# Designing a minibinder against a SipL SPOCS domain protein

The target was a SipL SPOCS domain-containing protein from Eubacteriales.

Target sequence: MNCNMANCRAELIDVSGLCNPADVTDVISQYPYWLQMNIAETLAIPVLKPDAEQINSVNISVDIFRAEVIKVPVSPVDANGDYIPNLEGKVSTGRKLIIEGQLCQKIVYTANVLDQSIHSAHFYVPFSSYIVVPSEITFTNGTTVDSLNVEFQANACVEDVAVKLLDERNILKQVTLLLYAVPKQS

Starting binder: GEEKLIFKDYFEFKGKIYRVEMYEIDKEDYWLITSKIFDENGKLLFEHLGPYFAKIYPISESFMKEYSKNLVKLFSA

Structure prediction before any mutation:
Amino acid sequence: MNCNMANCRAELIDVSGLCNPADVTDVISQYPYWLQMNIAETLAIPVLKPDAEQINSVNISVDIFRAEVIKVPVSPVDANGDYIPNLEGKVSTGRKLIIEGQLCQKIVYTANVLDQSIHSAHFYVPFSSYIVVPSEITFTNGTTVDSLNVEFQANACVEDVAVKLLDERNILKQVTLLLYAVPKQS
Amino acid sequence: GEEKLIFKDYFEFKGKIYRVEMYEIDKEDYWLITSKIFDENGKLLFEHLGPYFAKIYPISESFMKEYSKNLVKLFSA
Repeated sequence: MNCNMANCRAELIDVSGLCNPADVTDVISQYPYWLQMNIAETLAIPVLKPDAEQINSVNISVDIFRAEVIKVPVSPVDANGDYIPNLEGKVSTGRKLIIEGQLCQKIVYTANVLDQSIHSAHFYVPFSSYIVVPSEITFTNGTTVDSLNVEFQANACVEDVAVKLLDERNILKQVTLLLYAVPKQS
Repeated sequence: GEEKLIFKDYFEFKGKIYRVEMYEIDKEDYWLITSKIFDENGKLLFEHLGPYFAKIYPISESFMKEYSKNLVKLFSA
């Protein structure tokens, strides 16, 4: 790969915490309760830590605090029984799985000081999202349960991290998440 | 493996126009998505490796539009 001198630093940042997408293929094939999202944020280095000149590594992990189905208004249906989308092209089954969590980010950087000392900073960035789920879940044994009464195990797969030092005090990053959920039968 | 163009768009940022091309590359058990960012003159400015996706889903156009716009902002910062 030919590296132009302007961009070599960005390609040398060590990223850890990415999931192997092959590990989730079977689950997301079986259960359609997933979404992909981007989380873009500017991270300010804490005031007590020195100015940065270079990002060396980024570790990303995800904590999920809540996975709960809520009742919402249901979209009207047409003569065929199909939901009528709203003006944004969205439909509501009357049930949404709310997922709330945070990105846990450890960034290691070289300080802009004479000894070029190595420092780390931790950043916790909350997120929330939802997945439209059916009004009822049918399990493999034939049992059908209102989604409000179904417990979902929510999971996250970090699919991508792009990070750049914006200036000596600020780090720009984009994290791509796959959020996916498995209904648990009790 | 071979690159397949899956998305192309133009974004203006801080008075400059950028072209982003996103490709998918077939790996044994996942898709590797790559992005290339070009200036107005067609010069390649930046290449990013990622995301890494399971081999099941078409990638939505809205996702790619948001993702690529953010990459332009990140690179041009």

Every structure and binding outcome described here came from computation rather than experiment.

## Round 1: F63->L, E66->N, A77->D

In the binder's helix, F63 lay against target Q36, N38 and T176, while E66 grazed target N38. The binder's terminal A77 made a backbone hydrogen bond to target K164.

Predicted affinity fell, so the starting design remained the reference, the design to beat. L63 traded target T176 for M37, and D77 lost the hydrogen bond. Poorer packing may have contributed, but no single mutation could be blamed.

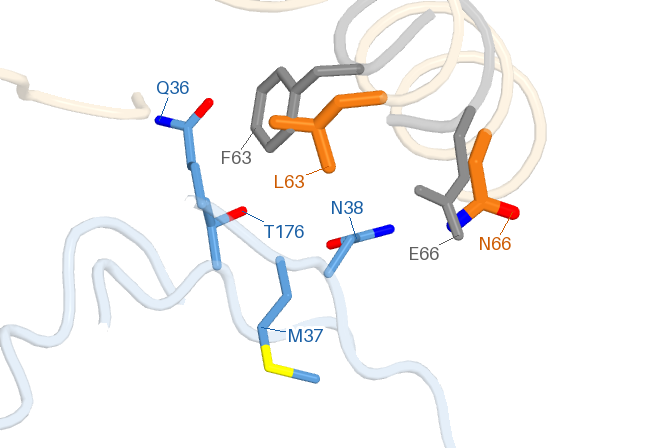
F63->L and E66->N near target Q36, N38 and T176, with old side chains gray, new ones orange and target residues blue. Only one of the repeated predictions is pictured each time, with dashes for its possible hydrogen bonds; only those that persist from model to model count as bonds in the text.

## Round 2: L71->S

Binder L71, also helical, only brushed target A162 and Q174.

Serine was expected to hurt badly and was discarded. The variant could not be placed reliably on the target. Leucine probably supported the helix or its packing within the binder, which a small polar residue would do poorly.

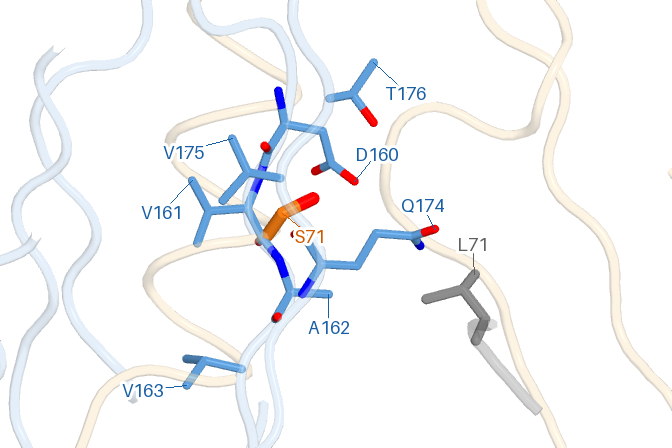
L71->S, overlaid on the reference's pose, near target A162 and Q174.

## Round 3: H48->R, F53->V

On the binder's fourth strand, H48 hydrogen-bonded to target D160 and touched A162. Binder F53 rested on target Q36 and E159.

The pair was predicted to stabilize the complex and became the reference. R48 formed a salt bridge with target D160 and a hydrogen bond to the V161 backbone, while V53 made only light contacts. Charge pairing plausibly drove the gain, although neither mutation was tested alone.

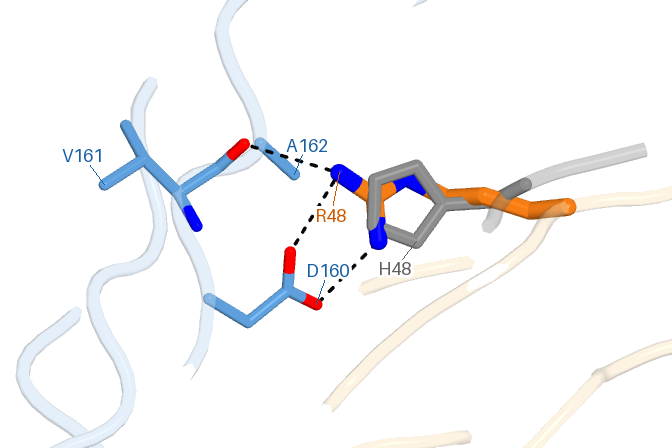
H48->R beside target D160, V161 and A162.

## Round 4: Y52->R

On the same strand, Y52 contacted target L18 and P21 and shared a backbone-to-backbone hydrogen bond with E159.

Predicted affinity rose, and the mutation was carried forward. R52 gave up target L18, kept the other contacts and added a hydrogen bond to the backbone of target C19. Its long side chain, tipped with hydrogen-bond donors, seemed well suited to reaching this loop.

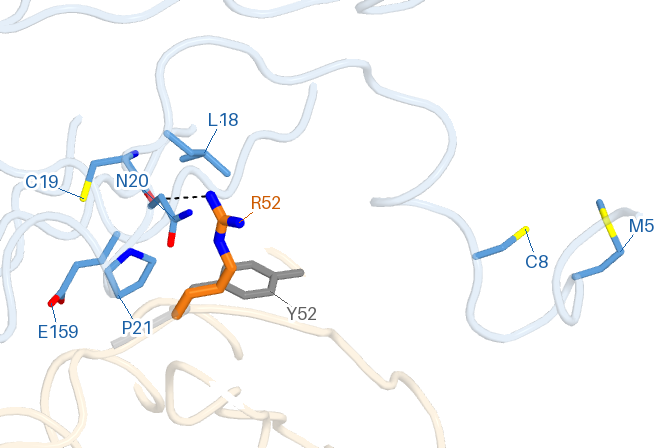
Y52->R among target L18, C19, P21 and E159.

## Round 5: F63->I

The ring of binder F63 spanned target Q36, N38 and T176.

By the model, the isoleucine variant was less likely to bind, and the reference stood. I63 gained contact with target M37 and a backbone hydrogen bond to N38 but, like leucine earlier, lost T176. A broad aromatic ring apparently covered these strands better than either aliphatic side chain.

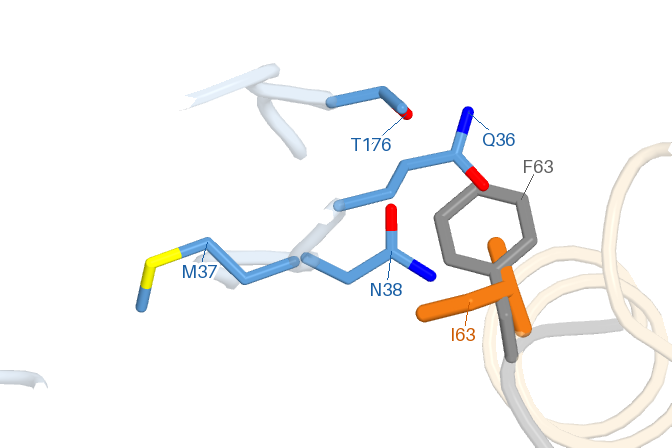
F63->I against target Q36, M37, N38 and T176.

## Round 6: N70->W

From the binder's helix, N70 touched target Q174 and hydrogen-bonded to it.

Tryptophan was predicted to destabilize the complex and was not kept. W70 spread over target A40, L172, K173 and Q174 but lacked the hydrogen bond. The wider contact presumably could not replace a matched pair of amides.

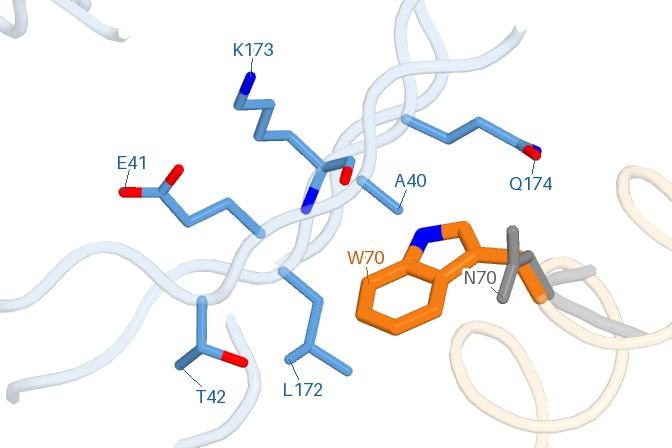
N70->W near target A40, L172, K173 and Q174.

## Round 7: A54->P, Y57->R, F63->I

In a binder loop, A54 skimmed target P21, V24, T25 and I28, and Y57 leaned on target W34. Binder F63 still covered target Q36, N38 and T176.

Together the mutations were expected to hurt, leaving the reference unchanged. P54 settled against target P21, V24, I28 and L178, R57 retained target W34, and I63 again lost target T176. Since F63->I had lowered predicted affinity alone, it could have masked a useful loop change.

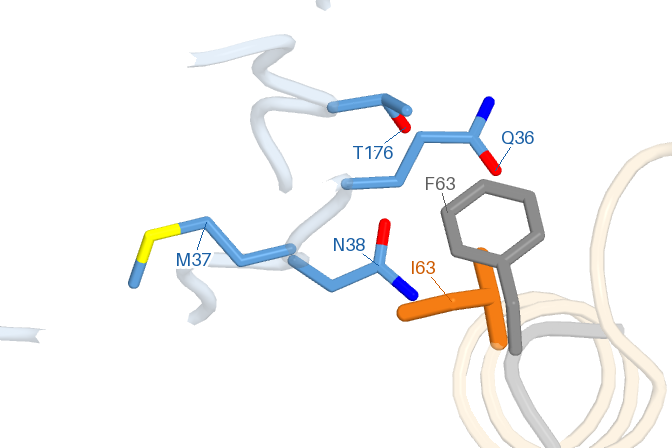
F63->I in the triple mutant, beside target Q36, N38 and T176.

## Round 8: R48->K, A54->P, Y57->M

Binder R48 paired with target D160 and also engaged V161 and A162. In the loop, A54 sat loosely near target P21 and I28, and Y57 met target W34.

This combination raised predicted affinity and became the reference. K48 preserved arginine's interactions. P54 nestled against target P21, I28 and L178, M57 reached target W34, Q36 and L178, and binder P58 gained contact with W34. Fuller coverage of this largely hydrophobic patch was the likely benefit, though individual contributions remained unresolved.

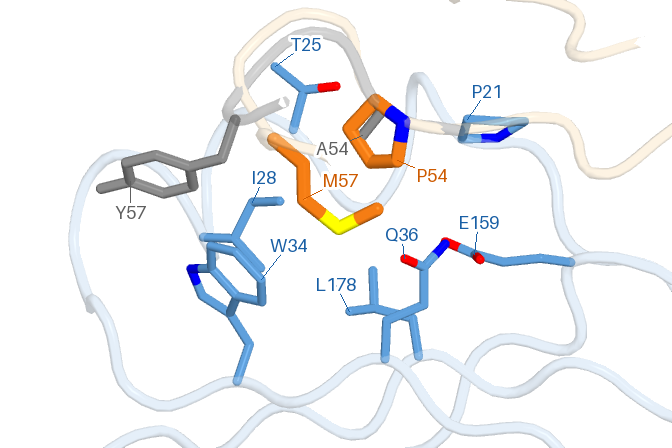
Y57->M and A54->P among target P21, I28, W34, Q36 and L178.

## Round 9: L49->E, Y67->L, F75->E

Binder strand residue L49 touched target M1. In the helix, Y67 contacted target N38 and Q174 and hydrogen-bonded to D160, while F75 made a backbone hydrogen bond to target K164.

Predicted affinity fell sharply, and all three mutations were dropped. L67 retained only target Q174, E49 left target M1 and grazed D160, and E75 kept the backbone bond. Removing a hydroxyl partner from target D160 while placing a negative charge nearby may explain the loss.

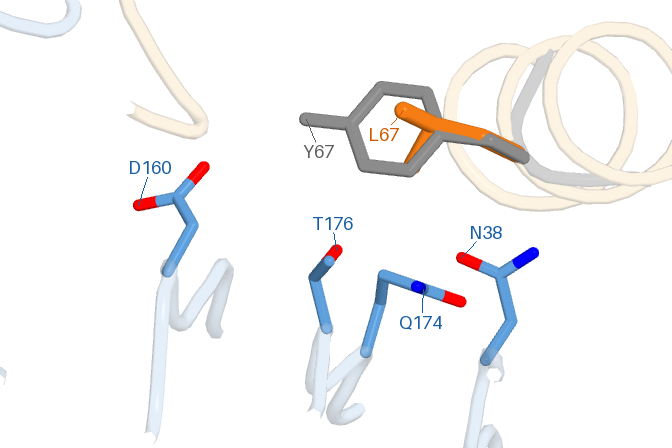
Y67->L near target N38, D160 and Q174.

## Round 10: L44->S, R52->V

Binder loop residue L44 scarcely reached target M5. R52 hydrogen-bonded to the backbones of target C19 and E159 and touched P21.

The model rated this variant less likely to bind, so the reference held. S44 had no stable contact, and V52 kept target P21 and E159 but lost C19. Valine's side chain cannot donate a hydrogen bond, a plausible cause, though L44->S may also have mattered.

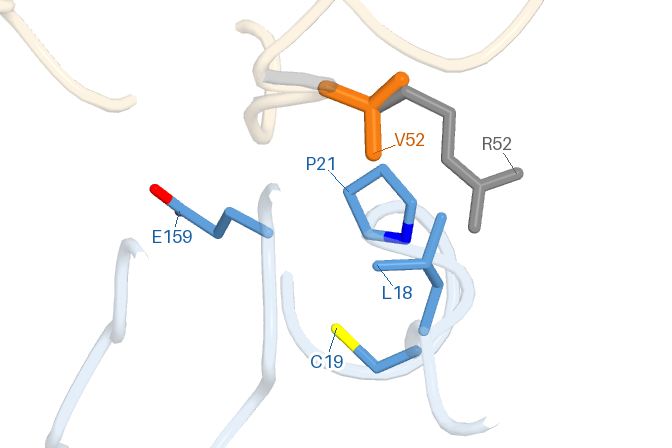
R52->V beside target C19, P21 and E159.

## Round 11: M57->R, F63->I

Binder M57 lay across target W34, Q36 and L178, and binder F63 across target Q36, N38 and T176.

These mutations were predicted to destabilize the complex and were set aside. R57 kept only target W34, binder P58 lost its contact there, and I63 once more missed target T176. Both sites probably packed less well.

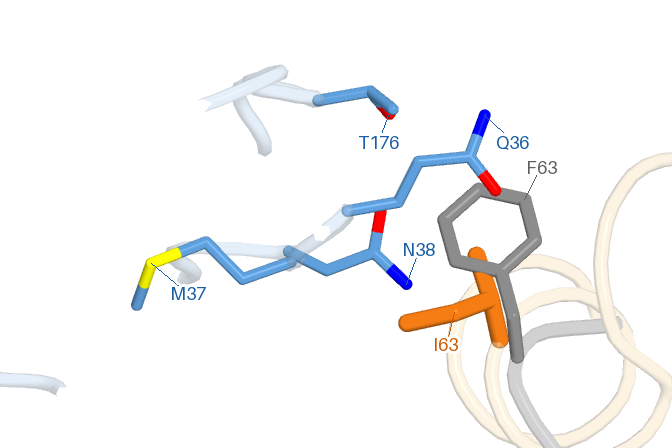
F63->I in the double mutant, near target Q36, N38 and T176.

## Round 12: L45->P, K48->V, P51->F

Along the binder's fourth strand, L45 brushed target N7, K48 bonded to target D160 and V161, and P51 rested on target E159 and D160.

A steep fall in predicted affinity left the reference in place. P45 made no lasting contact, V48 lost both bonds, and binder R52 lost its backbone bond to target E159, although F51 added target T176. Beyond the missing charge, proline at 45 may have distorted the strand, since it lacks a backbone NH.

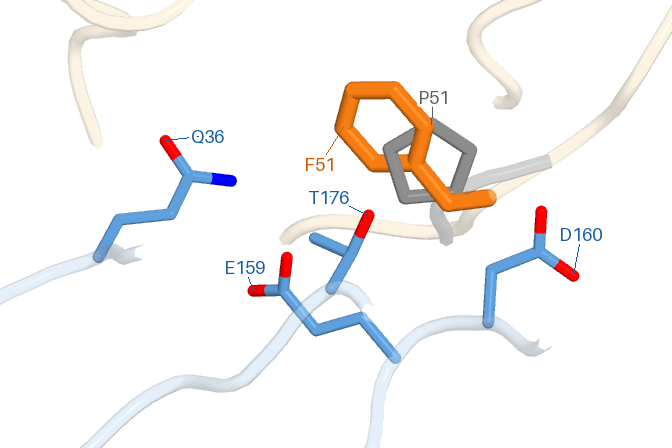
P51->F against target E159, D160 and T176.

## Round 13: K48->R, M57->R

Binder K48 held the salt bridge to target D160, while M57 covered target W34, Q36 and L178.

The two arginines were expected to hurt greatly and were rejected. R48 reproduced lysine's contacts, but R57 lost target Q36 and L178. That pointed toward position 57, although the contacts did not explain why the drop exceeded that in round 11.

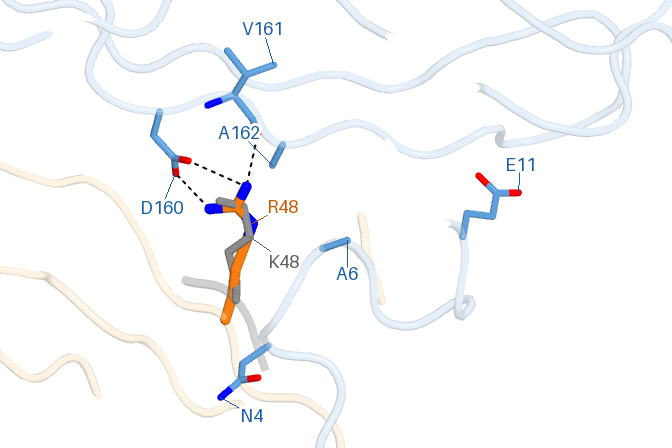
K48->R beside target D160, V161 and A162.

## Round 14: F46->L

F46, on the binder's fourth strand, made only glancing contact with target R9.

Predicted affinity was essentially unchanged, and the reference kept phenylalanine. L46 touched target C8 just as lightly, suggesting a peripheral position.

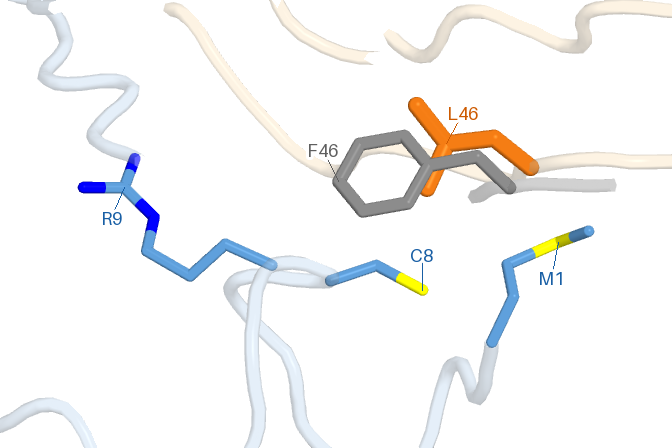
F46->L near target M1, C8 and R9.

## Round 15: L71->I, F75->W

In the binder's helix, L71 grazed target A162 and Q174, and F75 had its backbone hydrogen bond to target K164.

The pair was expected to make little difference and was not adopted. Both sets of contacts persisted. Isoleucine probably supplied the hydrophobic bulk that serine had lacked, and the backbone bond seemed indifferent to the side chain at 75.

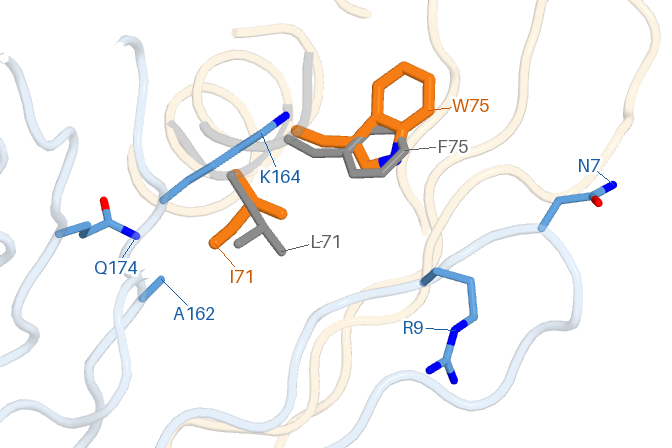
F75->W and L71->I near target A162, K164 and Q174.

## The resulting design

The best design came from round 8 and carried H48->K, Y52->R, F53->V, A54->P and Y57->M. By the model, it was far more likely to bind than the start, and its interface was predicted with confidence.

Final binder: GEEKLIFKDYFEFKGKIYRVEMYEIDKEDYWLITSKIFDENGKLLFEKLGPRVPKIMPISESFMKEYSKNLVKLFSA

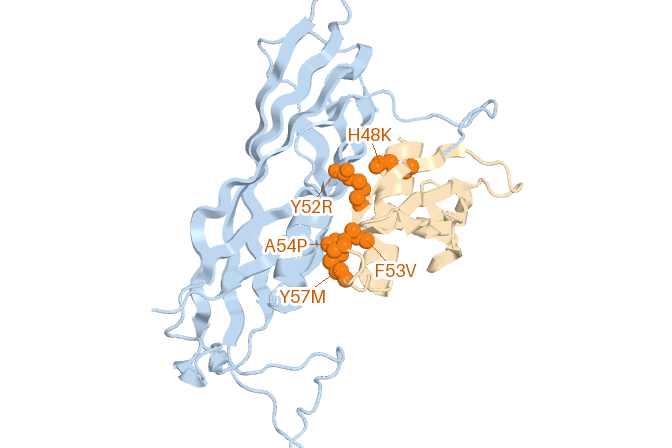
The final complex, with the target pale blue, the binder pale orange and side chains that differ from the start as orange spheres.

## What the predictions favored

On the binder's strand, the predictions favored a positive residue at 48, lysine or arginine, facing target D160. They also favored arginine at 52, reaching the target C19 backbone while its own backbone paired with target E159. In the loop, proline at 54 and methionine at 57 together suited the hydrophobic patch around target I28, W34 and L178.

In the helix, the preferred residues were aromatic F63 over target Q36, N38 and T176, Y67 with its hydroxyl for target D160, and N70 with its amide for target Q174. Position 71 appeared to need hydrophobic bulk despite little target contact. Binder L74 lay against the target around A162 and L172 but was never varied, while 46 and 75 tolerated the hydrophobic replacements tried.

The predictions argued directly against isoleucine at 63, tryptophan at 70 and serine at 71. Combined mutations also cautioned against arginine at 57, proline at 45, valine at 52, and changes that stripped target D160 of its partners or placed an acid beside it.